The target is UPF0235 protein PUV_11520 from Parachlamydia.

Target sequence: MTLSQTTLAIKVIPNASRNAILGWENDELKMYIASVPEKGKANEAVIKFLAKFLGLRKQQIQIIRGETNRHKILQIEGIDKTKLIDYINKNMG

Starting nanobody, numbered sequentially along the chain: QLQLVESGGGLVQAGGSMRLSCAASRNIDNYAVGWHRQAPGKQRELVAKIQADLTSYADSVKGRFTISRDNTKNTVYLQMNSLKVEDTAVYYCAASRLGDQEPYWGQGTQVTVSS

Backbone model:
Amino acid sequence: MTLSQTTLAIKVIPNASRNAILGWENDELKMYIASVPEKGKANEAVIKFLAKFLGLRKQQIQIIRGETNRHKILQIEGIDKTKLIDYINKNMG
Amino acid sequence: QLQLVESGGGLVQAGGSMRLSCAASRNIDNYAVGWHRQAPGKQRELVAKIQADLTSYADSVKGRFTISRDNTKNTVYLQMNSLKVEDTAVYYCAASRLGDQEPYWGQGTQVTVSS
Repeated sequence: MTLSQTTLAIKVIPNASRNAILGWENDELKMYIASVPEKGKANEAVIKFLAKFLGLRKQQIQIIRGETNRHKILQIEGIDKTKLIDYINKNMG
Repeated sequence: QLQLVESGGGLVQAGGSMRLSCAASRNIDNYAVGWHRQAPGKQRELVAKIQADLTSYADSVKGRFTISRDNTKNTVYLQMNSLKVEDTAVYYCAASRLGDQEPYWGQGTQVTVSS
């Protein structure tokens, strides 16, 4: 099987007391990020958290849209969309 | 290949405490790690999970059990307090991540709680 890349739409709520996956809202994965809303800090925290959550390297995750917006599109290398969504759904609790 | 070895089980009086360890053969910081238990004649159930430093617990153990991780020792712990007879089971640790086809399981450690 050939490795692929996929996109993931997220909604980030920064300055939270902890990181958390909240669920799906309008096909976006809603999450709290325990980071100040300062430029770059929230984005770095998002990538670090999701890499650890998914078991990927940080280099496999890039923000390709919405770098300064709570609504972001991520590009995730090395995984197909179905497996990504299934894994998130199994581990959202 | 990832190997998991549980330890720390044994006999304990009701109301007592016990700490289980799940030692991994390599770094597991990127894994979802869960403690499961199986009592005789019952289905295996997840009792605690740690993933990206998020923790969750079964209702039956919430407030009594604490899962934690020591990244320097490739080890995940289960601290069990206020133990009850119904906590008697074989406890297994399991590790999974998106890139793996199947979870890795340890062989289990027996916890027996006497009244």

All structures and binding outcomes here come from computer predictions, not laboratory measurements.

What does Leu98Trp, in the binder's CDR3, do?

Prediction: It is predicted to weaken binding. Leu98 rests against the target's Leu54, Ile79, Leu84 and Tyr87, and its backbone hydrogen-bonds to that of Leu54. With tryptophan, no reliable bound structure emerges, perhaps because the rings are too large for this hydrophobic patch. The starting design stays.

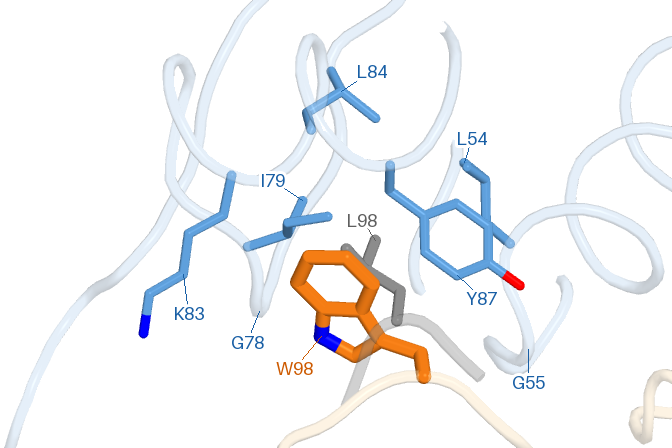
Leu98Trp near target Leu54, Ile79 and Tyr87, with the old side chain gray, the new one orange and target residues blue. Here and below, any dashes link polar atoms that lie close in one sampled model; only those that persist from model to model count as bonds in the text.

How does Leu98Pro fare at the same position?

Prediction: Predicted affinity is lower, and the binder cannot be placed with confidence. Proline restricts the backbone and has no amide hydrogen, so it may disturb the backbone pairing with target Leu54. Leucine remains.

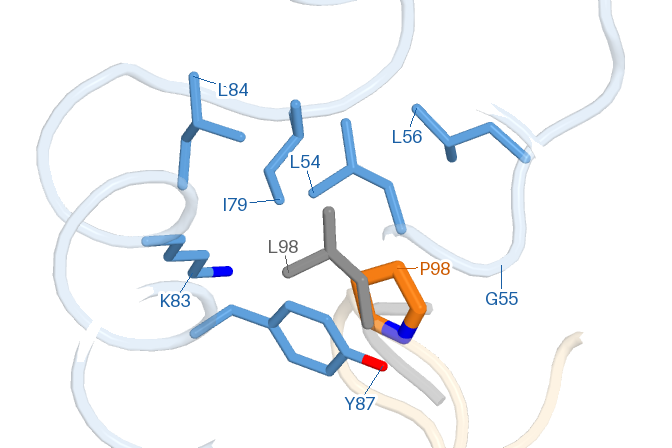
Leu98Pro beside target Leu54, Leu56, Ile79 and Tyr87.

What happens with Gln51Leu in CDR2?

Prediction: The predicted effect is negative, so glutamine stays. Gln51 lies against target Phe53 and Asn91 and hydrogen-bonds to Tyr87 and the Phe53 backbone. The variant's geometry is uncertain, but a leucine side chain cannot form those bonds, which probably explains the loss.

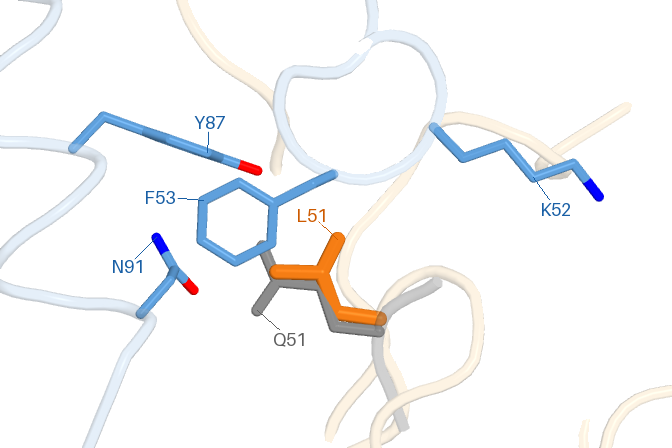
Gln51Leu with target Phe53, Tyr87 and Asn91.

Back in CDR3, what is the effect of Leu98Val?

Prediction: Predicted affinity is higher, making this the best design so far. Valine keeps the backbone bond to target Leu54 and all of leucine's packing partners, and it adds target Leu56. Its shorter side chain, branched close to the backbone, may seat the loop more snugly on the hydrophobic patch.

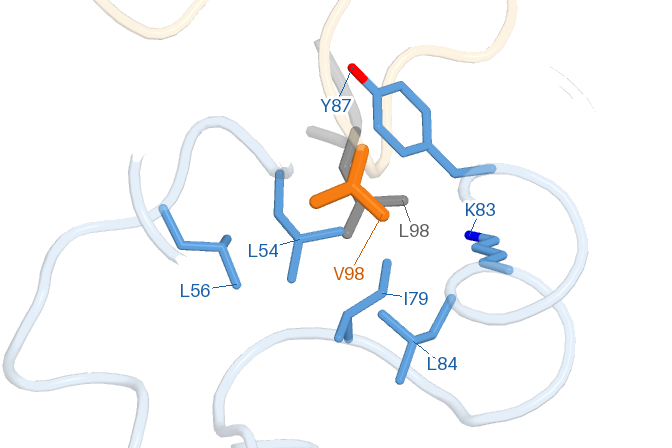
Leu98Val among target Leu54, Leu56, Ile79, Leu84 and Tyr87.

With Val98 in place, what does Asn30Tyr do in CDR1?

Prediction: The modelled interaction gets stronger, and the change is kept. Asn30 touches target Lys52 and Gly55 and hydrogen-bonds to the backbone of Leu56. Tyrosine gives up that bond and lies against Ala51 and Lys52 on a target helix. Its ring plausibly gains more by covering alanine's methyl group and lysine's hydrocarbon stem.

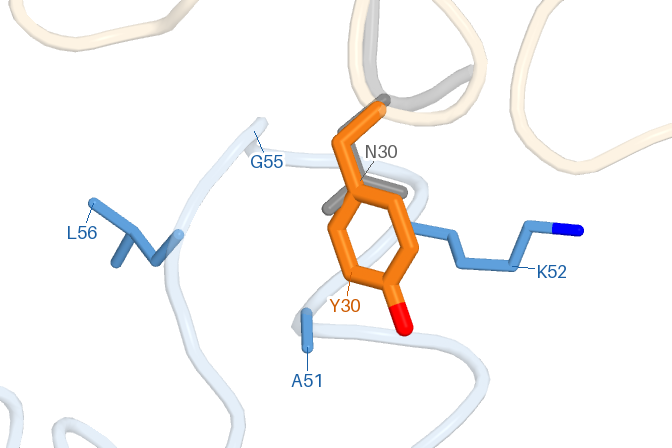
Asn30Tyr next to target Ala51, Lys52, Gly55 and Leu56.

How does CDR3 respond to Val98Phe?

Prediction: Predicted affinity is much lower, so valine stays. Phenylalanine touches target Ile79, Lys83 and Tyr87, but loses Leu54, Leu56, Leu84 and the backbone bond. Elsewhere, binder Asp29 meets target Lys52 and binder Leu54 meets target Phe53, while the salt bridge from binder Asp53 to Lys52 disappears. The bulky ring seems to shift the binder on its site.

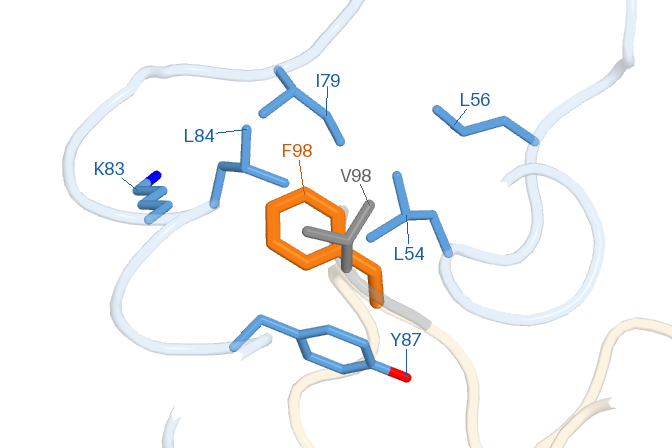
Val98Phe with target Leu54, Ile79, Lys83 and Tyr87.

What about Leu54Arg in the binder's CDR2?

Prediction: This change is predicted to be very harmful and is dropped. The binder's Leu54 leans on target Phe49, whereas the arginine variant yields no dependable complex. A long, charged side chain is probably a poor substitute in that nonpolar contact.

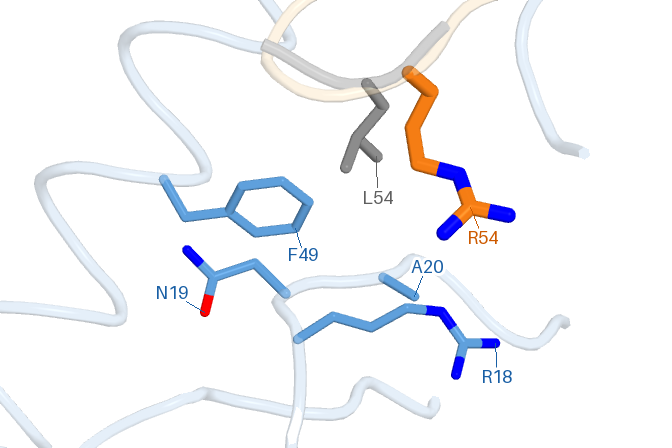
Binder Leu54Arg near target Arg18, Asn19, Ala20 and Phe49.

What follows from Tyr30Thr in CDR1?

Prediction: The modelled interaction gets far weaker, and tyrosine is retained. There is no trustworthy structure to inspect, but threonine is likely too short to cover target Ala51 and Lys52 as the ring does.

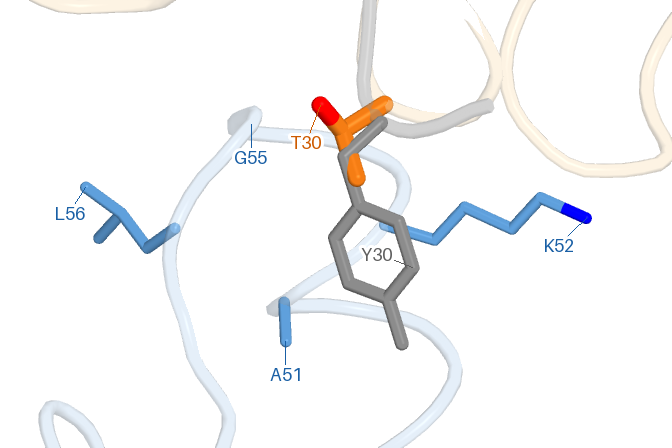
Tyr30Thr beside target Ala51, Lys52 and Gly55.

Does Ser96Met, in CDR3, make a difference?

Prediction: It is predicted to weaken binding, so serine stays. Ser96 only grazes target Tyr87. Met96 forms a hydrogen bond to that residue through its backbone, and binder Tyr30 picks up target Gly55. These added contacts do not explain the decline.

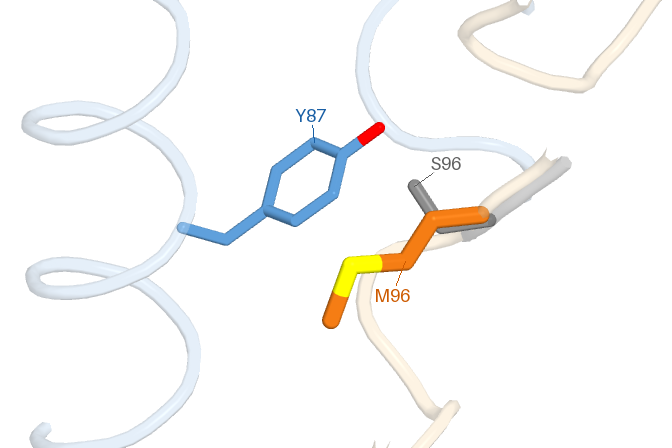
Ser96Met next to target Tyr87.

What does reversing a CDR2 charge with Asp53Lys do?

Prediction: The predicted effect is strongly negative. Asp53 forms a salt bridge with target Lys52, and the change would put two positive charges together. Repulsion is a reasonable explanation, although the variant's placement is unresolved. Aspartate remains.

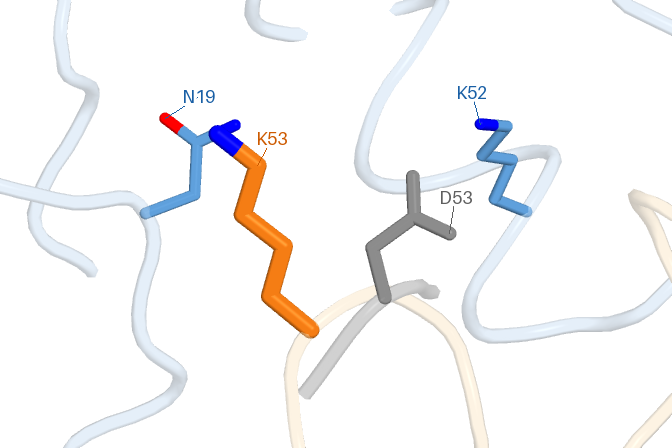
Asp53Lys with target Asn19 and Lys52.

How does a different aromatic residue, Tyr30Trp, fare in CDR1?

Prediction: Predicted affinity is much lower, and the change is set aside. Tryptophan touches target Ala51 and Lys52 just as tyrosine does, so the contacts offer no explanation. The larger ring system may fit the helix surface less well.

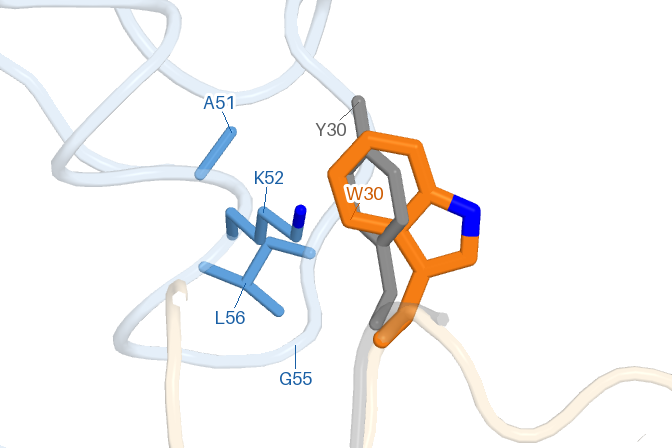
Tyr30Trp near target Ala51, Lys52 and Gly55.

What comes of Ala52Val in CDR2?

Prediction: It is predicted to weaken binding sharply, so alanine stays. Ala52 nestles against the target's helical Phe49, Lys52 and Phe53. Valine gives no credible binding arrangement, suggesting that this spot has room for a methyl group and little more.

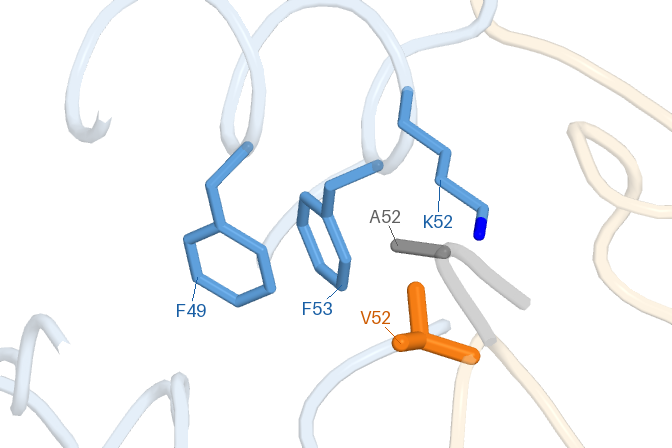
Ala52Val among target Phe49, Lys52 and Phe53.

What does Ser96Trp do in CDR3?

Prediction: It is predicted to strengthen binding and joins Tyr30 and Val98 in the best design so far. Where serine hardly reaches target Tyr87, tryptophan rests against it and hydrogen-bonds to target Asn91. Binder Gln51 also gains a hydrogen bond to Asn91, and binder Lys49 moves its bond to that residue's backbone. Tryptophan offers both a flat ring and a side-chain hydrogen-bond donor, which may be what methionine lacks.

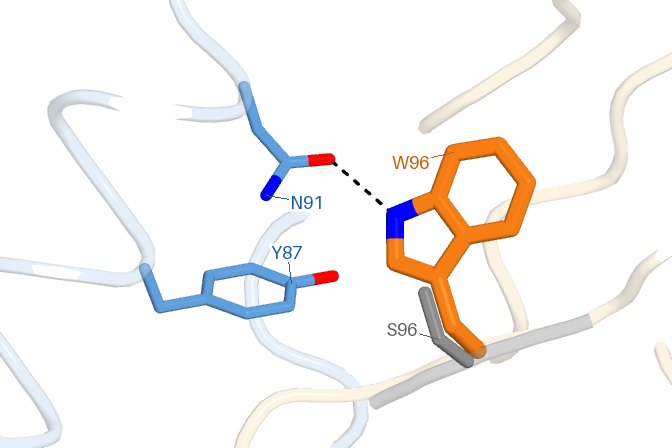
Ser96Trp beside target Tyr87 and Asn91.

With Trp96 present, what is the effect of Tyr30Thr?

Prediction: Again, predicted affinity is far lower, and tyrosine stays. This time the contacts can be seen: threonine touches target Gly55 in a loop and no longer covers Ala51 and Lys52. That supports the idea that covering the helix is part of tyrosine's contribution.

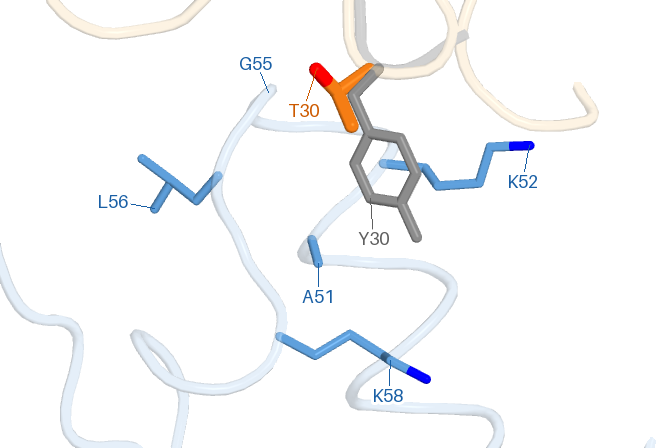
Tyr30Thr with target Ala51, Lys52, Gly55 and Lys58.

How does Ser56Arg play out in CDR2?

Prediction: It is predicted to be harmless, with no clear gain, so serine is kept. Both residues hydrogen-bond to the backbone of Gly93, at the very end of the target chain. Arginine also lies against that glycine, which apparently adds little.

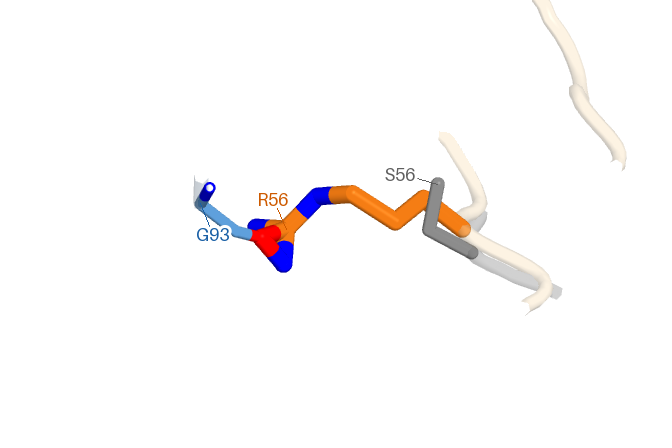
Ser56Arg next to target Gly93.

What happens with Tyr30Phe in CDR1?

Prediction: The modelled interaction gets weaker, and Tyr30 remains. Phenylalanine keeps contact with target Lys52 but trades Ala51 for Gly55. The two side chains differ only by a hydroxyl group, which may help position the ring even though no hydrogen bond to the target is evident.

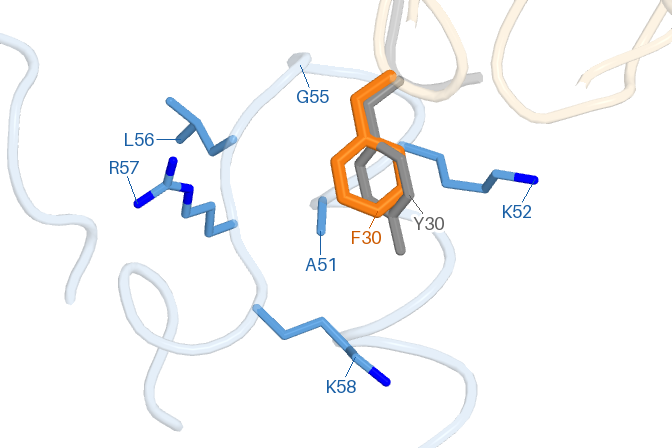
Tyr30Phe near target Ala51, Lys52, Gly55 and Leu56.

How does Val98Trp fare in CDR3?

Prediction: It is predicted to be very harmful, so valine stays. In the best design so far, Val98 pairs with the backbone of target Leu54 and touches Leu54, Leu56, Ile79 and Tyr87. Tryptophan again leaves the complex poorly defined, consistent with a site that cannot accommodate large rings.

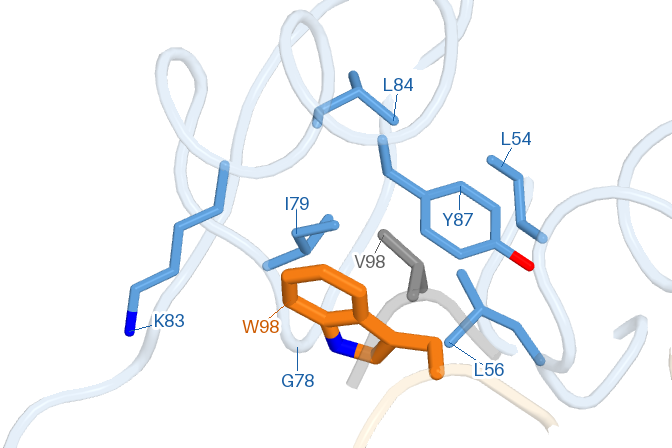
Val98Trp among target Leu54, Leu56, Ile79 and Tyr87.

The best design overall combines Asn30Tyr, Ser96Trp and Leu98Val. Its predicted affinity is much higher than the starting nanobody's, and its interface is modelled with confidence.

Final sequence: QLQLVESGGGLVQAGGSMRLSCAASRNIDYYAVGWHRQAPGKQRELVAKIQADLTSYADSVKGRFTISRDNTKNTVYLQMNSLKVEDTAVYYCAAWRVGDQEPYWGQGTQVTVSS

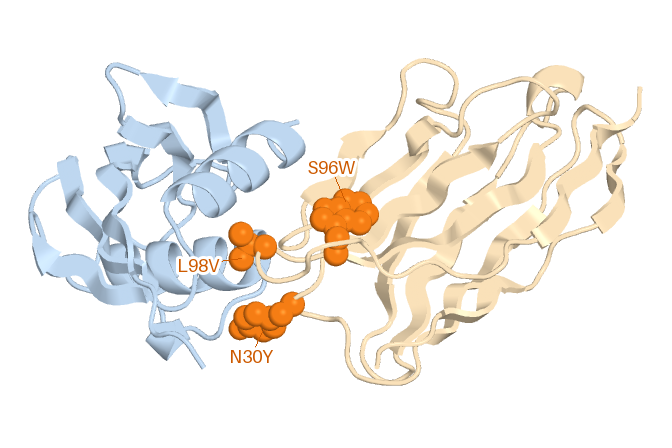
The whole final complex, with the target pale blue, the binder pale orange and the side chains that differ from the start as orange spheres.

For this target, the predictions favor a binder that fits closely around the helix carrying Phe49, Ala51, Lys52 and Phe53. In the binder's CDR2, that means a hydrogen-bonding glutamine at 51, a small alanine at 52, a negative aspartate at 53 and a nonpolar leucine at 54. Removing the polar group at 51, adding bulk at 52, or placing a positive charge at 53 or 54 is predicted to weaken binding, while position 56 accepts serine or arginine. In CDR1, Asp29 also forms a salt bridge with target Lys52, and position 30 favors tyrosine over asparagine and phenylalanine, and by a wide margin over threonine and tryptophan.

In CDR3, the predictions favor tryptophan at 96 to engage target Tyr87 and Asn91, where methionine is no substitute. At 98, they favor a compact valine that sits on the target's hydrophobic patch and preserves the backbone bond to its Leu54, with proline and large aromatic side chains best avoided.